Biochemist: The target is a DUF4375 domain-containing protein from Eubacteriales, possibly one domain of it: MKVKSIIKKGIEVSNDDFYLIEPELFLELNNVKDKPDFVTVFIELSSWKGTSLRSGVWTYYEATHKDQVEAVIKYLQKYSLGEEICRMYSLGNHDYCDEKYQDVFEYPKEWIKESEIIDKWIFENEENIIAYMQEIVRKNRVYFEQLFQD

Our starting design is a 90-residue minibinder: MYEEFLDEIEREKDRLNDIVQEKLEELDDMSREEKREAYDEIGGAAEELHDRIMEAYRRGELSKREAIRAFKAYKRGFKMVFYFLSVLER

What is the site like?

Structural biologist: It is mostly helical, with exposed hydrophobic target residues (P23, F26, L27), several glutamates and R54, plus a loop carrying F105. The binder engages it mainly through helix 3. All structures and outcomes here are computed predictions, not laboratory measurements. Each step modifies the baseline, the best design so far, and only improvements carry forward.

Biochemist: What comes of Y39D, K72R and R76H?

Structural biologist: Together they are expected to enhance affinity, and they become the baseline. On helix 2, D39 turns a hydrogen bond with target R54 into a salt bridge. On helix 3, R72 trades target Y107 for C97 and the Y101 backbone, while H76 adds a hydrogen bond to the target's E62 backbone. Any of these could contribute.

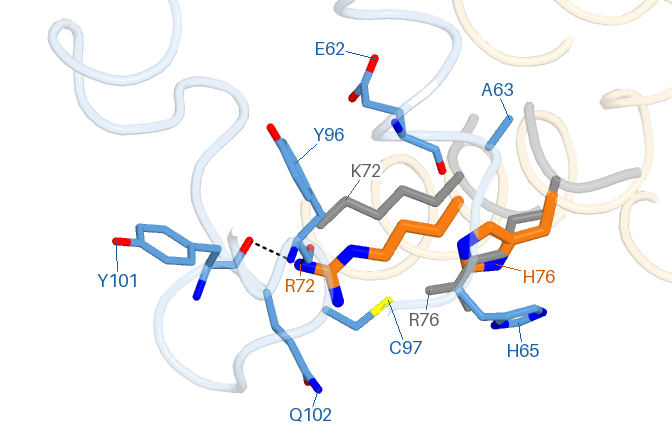
K72R and R76H, with old side chains gray and new ones orange, near target E62, H65, Y96 and Y101 in blue. The close-ups each come from a single predicted structure, whose polar contacts are dashed; the description keeps to bonds found in a majority of the models.

Biochemist: And I68F, R72Y and L85T?

Structural biologist: They are predicted to be strongly deleterious. No reliable pose emerges, so I can only infer that aromatic rings fit poorly where I68 and R72 meet the target's Y96–F105 loop.

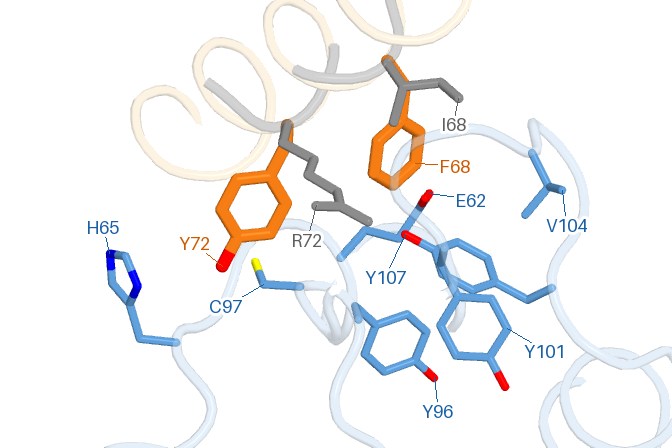
R72Y and I68F laid onto the baseline pose, near target Y96, Y101 and V104.

Biochemist: What about F71L, K79R and E89R?

Structural biologist: Affinity is expected to drop sharply. Reversing the charge at 89 replaces a salt bridge to target R54 with likely repulsion. L71 hardly reaches target F105, and R79 keeps lysine's polar contacts but loses its packing against target Y60 and A63.

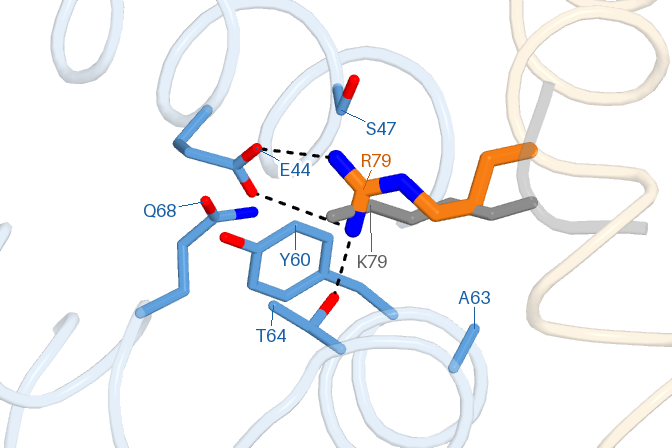
K79R beside target E44, Y60, A63 and T64.

Biochemist: How do D39P, R65K and F82L fare?

Structural biologist: They are predicted to destabilize the complex greatly. P39 loses the salt bridge to target R54 and may distort helix 2. K65 touches target E99 without arginine's salt bridge, and the smaller L82 keeps target T59 but loses A63.

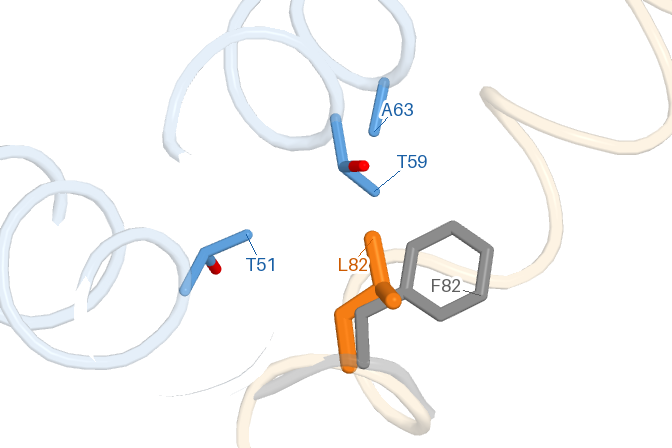
F82L near target T51, T59 and A63.

Biochemist: Suppose R65K comes with I68L and S86H.

Structural biologist: That step is expected to reduce affinity substantially. H86 gains a hydrogen bond to the target's G50 backbone, but K65 again lacks the salt bridge. L68 loses target D103 and V104, suggesting a looser hold on the loop in this combination.

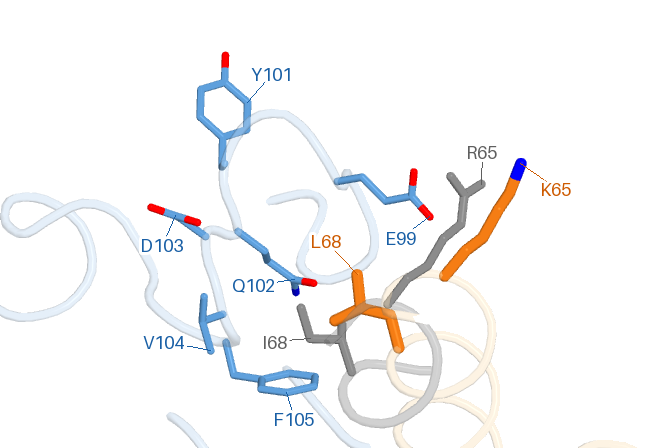
I68L and R65K with target E99, Q102, D103, V104 and F105.

Biochemist: What happens with R72Y, L85F and E89M?

Structural biologist: The prediction is severely deleterious, with no trustworthy placement of the binder. Methionine cannot reproduce E89's salt bridge to target R54, and tyrosine lacks arginine's multiple hydrogen-bond donors, which may explain it.

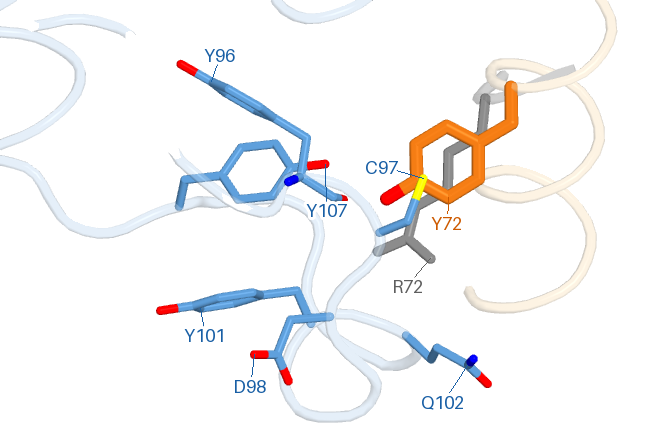
R72Y overlaid on the baseline pose, beside target Y96, C97 and Y101.

Biochemist: And A67R, R69Y and F71H?

Structural biologist: These are predicted to destabilize the complex. R67 gains a hydrogen bond to the target's Q102 backbone, but Y69 loses one to that residue. Target F105 loses binder positions 57, 64 and 71, probably leaving its ring more exposed.

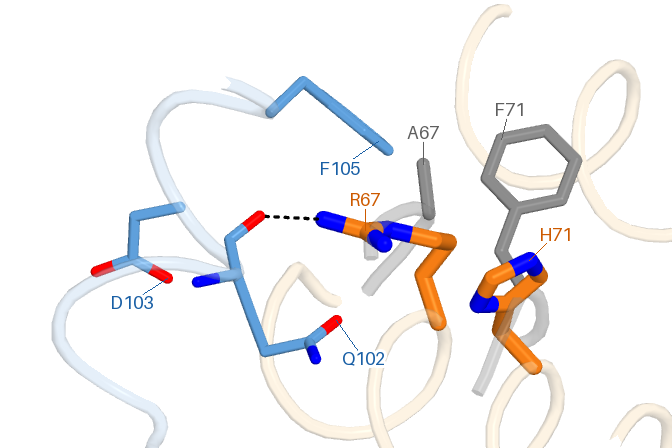
A67R and F71H near target Q102, D103 and F105.

Biochemist: What do L24K and L27A on helix 1 do alongside E89Y?

Structural biologist: They are expected to reduce affinity markedly. K24 still lies against target L27, but the short binder A27 no longer reaches target P23. The uncharged Y89 gives up target R54, so both hydrophobic and ionic contacts disappear.

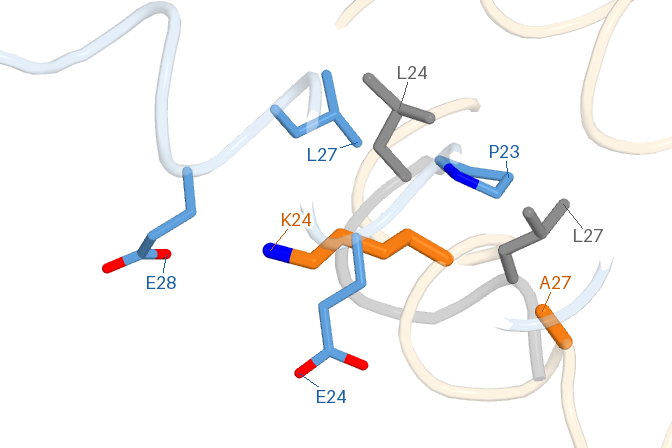
Binder L24K and L27A facing target P23, E24 and L27.

Biochemist: How about Y57V, Y83Q and R90Y?

Structural biologist: A large destabilization is predicted. V57 falls short of target F105. Target E22 loses both Y83's hydrogen bond and R90's salt bridge, which may leave its carboxylate poorly partnered.

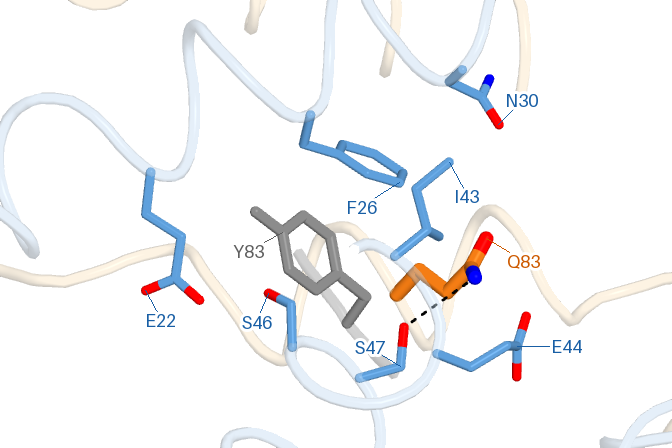
Y83Q among target E22, F26, S46 and S47.

Biochemist: What follows from S86A, V87P and R90W?

Structural biologist: They are predicted to be highly deleterious, and the pose is uncertain. In the baseline these positions touch target G50, P23 and Y19, respectively. Proline removes a backbone hydrogen-bond donor and could disrupt the end of helix 3.

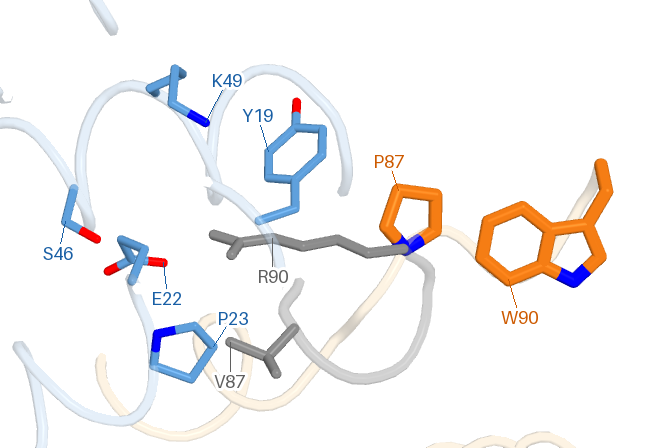
R90W and V87P placed on the baseline pose, near target Y19, E22 and P23.

Biochemist: And R65V, K79R and E89S?

Structural biologist: Expected affinity falls steeply. V65 and S89 forfeit salt bridges to target E99 and R54, respectively. R79 still pairs with target E44 but packs less widely, perhaps because its broad guanidinium fits less well than lysine's slender tip.

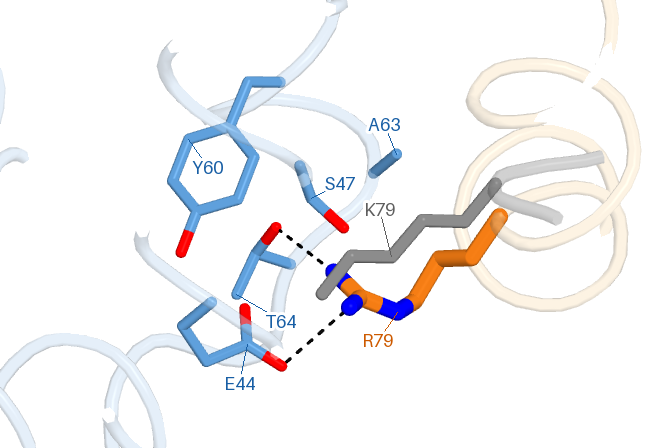
K79R with target E44, S47, Y60 and T64.

Biochemist: What about D39E, R65Y and Y83L?

Structural biologist: This set is predicted to destabilize the complex strongly, and the binder shifts. E39 loses target R54 despite keeping its charge, so geometry probably matters too. Y65 finds no lasting partner, and L83 retains some packing but cannot hydrogen-bond to target E22.

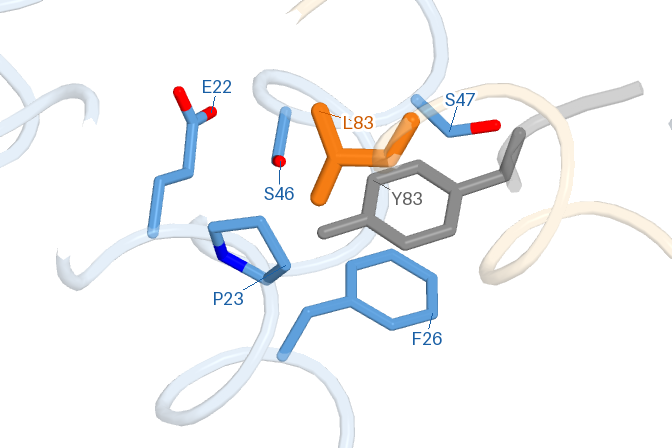
Y83L beside target E22, F26 and S46.

Biochemist: How do K64Y, H76Q and M80Y compare?

Structural biologist: They are predicted to be very deleterious. The tyrosines add contacts, Y64 with target V104 and the F105 backbone, and Y80 with target N30. However, Q76 loses histidine's contacts with target H65 and the E62 backbone, which, with losses elsewhere, may outweigh the additions.

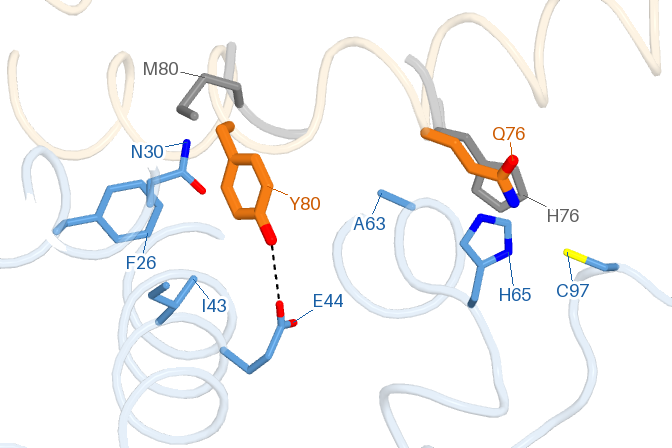
H76Q and M80Y near target F26, N30, A63 and H65.

Biochemist: And K64L, R65K and R90W?

Structural biologist: They are expected to reduce affinity. W90 spreads over target Y19, E22, P23 and G50 but sacrifices the E22 salt bridge. L64 loses target D103 and K65 has no stable contact, so the extra packing apparently fails to compensate.

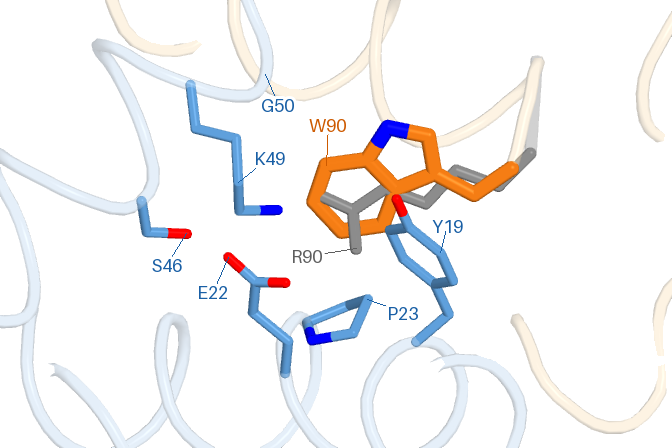
R90W among target Y19, E22, P23 and G50.

Biochemist: What of R65Q, R72K and R90K?

Structural biologist: Replacing these arginines is predicted to destabilize the complex considerably. Q65 only hydrogen-bonds to target E99, K72 loses the bonds to the target's Y96 and Y101 backbone, and K90 switches from target E22 to E126. Arginine's reach and multiple donors may matter here.

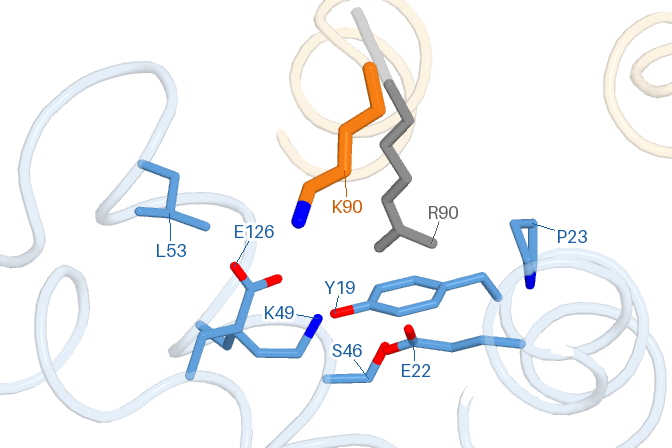
R90K near target E22, K49 and E126.

Biochemist: How does the model treat I68N, F82D and Y83Q?

Structural biologist: It predicts a strongly deleterious effect. N68 hydrogen-bonds to the target's loop backbone and Q83 to target S46, but D82 loses the ring's packing on target T59 and A63. The new polar bonds probably cannot repay the lost hydrophobic burial.

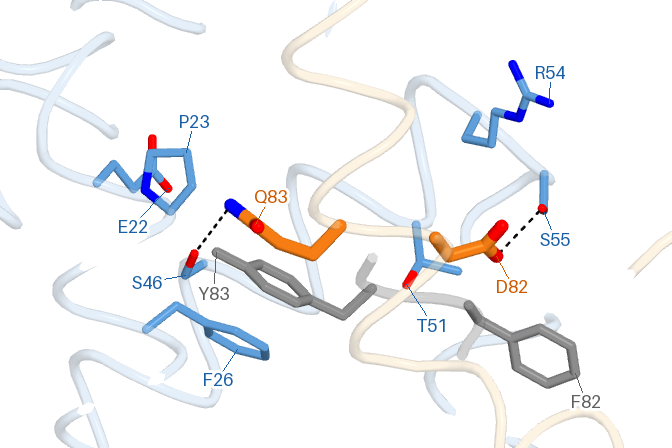
Y83Q and F82D with target F26, S46, T51 and R54.

Biochemist: And Q21R, L24V and S86G?

Structural biologist: These are predicted to be beneficial and join the baseline. R21 keeps the contact with target L27, while V24 touches target P23 and E24 as well as L27. G86 only grazes target G50, where serine packs. Elsewhere, binder K64 gains a hydrogen bond to the target's D103 backbone. Smaller side chains may let the helices settle better, though no substitution is tested alone.

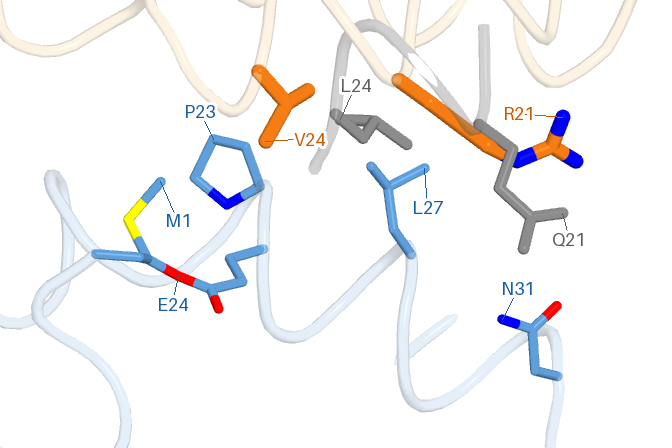
L24V and Q21R facing target P23, E24 and L27.

Biochemist: From that baseline, what do D28F, I68L and Y83S do?

Structural biologist: They are expected to reduce affinity. F28 gains packing on target M1 and L20, and L68 keeps isoleucine's partners. S83 hydrogen-bonds to target S47 but loses E22 and S46, a plausible cost of removing the long aromatic side chain.

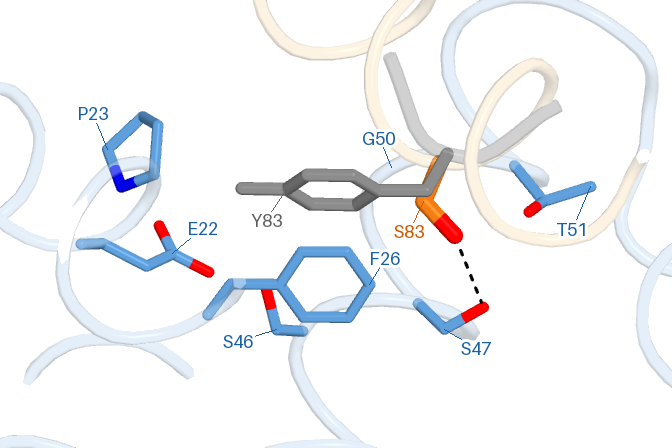
Y83S among target E22, F26, S46 and S47.

Biochemist: Which design is best overall?

Structural biologist: The one carrying Q21R, L24V, Y39D, K72R, R76H and S86G. Its interface is confidently modelled, and the substitutions together are expected to enhance affinity greatly over the start: MYEEFLDEIEREKDRLNDIVREKVEELDDMSREEKREADDEIGGAAEELHDRIMEAYRRGELSKREAIRAFRAYKHGFKMVFYFLGVLER

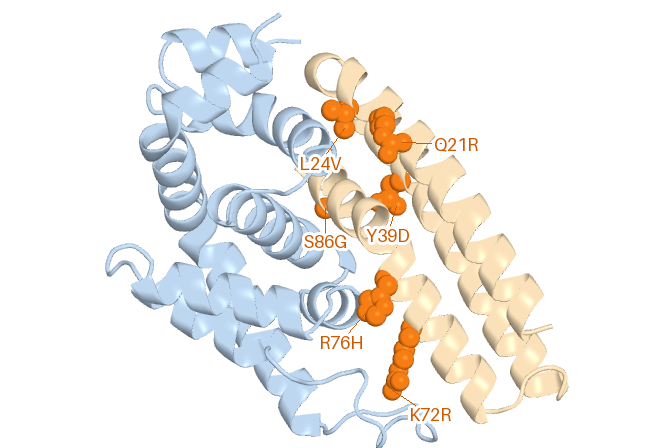
The final complex, with the target pale blue, the binder pale orange and substituted side chains as orange spheres.

Biochemist: What does this target want from a binder?

Structural biologist: Because substitutions come in groups, each position's role is an inference. The predictions favor hydrophobic cover for target F105 from binder Y57, I68 and F71, and for target P23 from binder V24, L27 and V87. They favor aromatics on helix 3: F82 against target T59, and Y83 packing on target F26 while hydrogen-bonding to E22.

They also favor complementary charges, with binder D39 and E89 around target R54, lysines 75 and 79 opposite target E62 and E44, and arginines at 65 and 90 near other carboxylates. Binder R72 and H76 supply hydrogen bonds to the target's backbone, and position 86 can be very small. The predictions argue against helical prolines, removing the acid at 89, shrinking the interface aromatics, and trading salt bridges for bulk.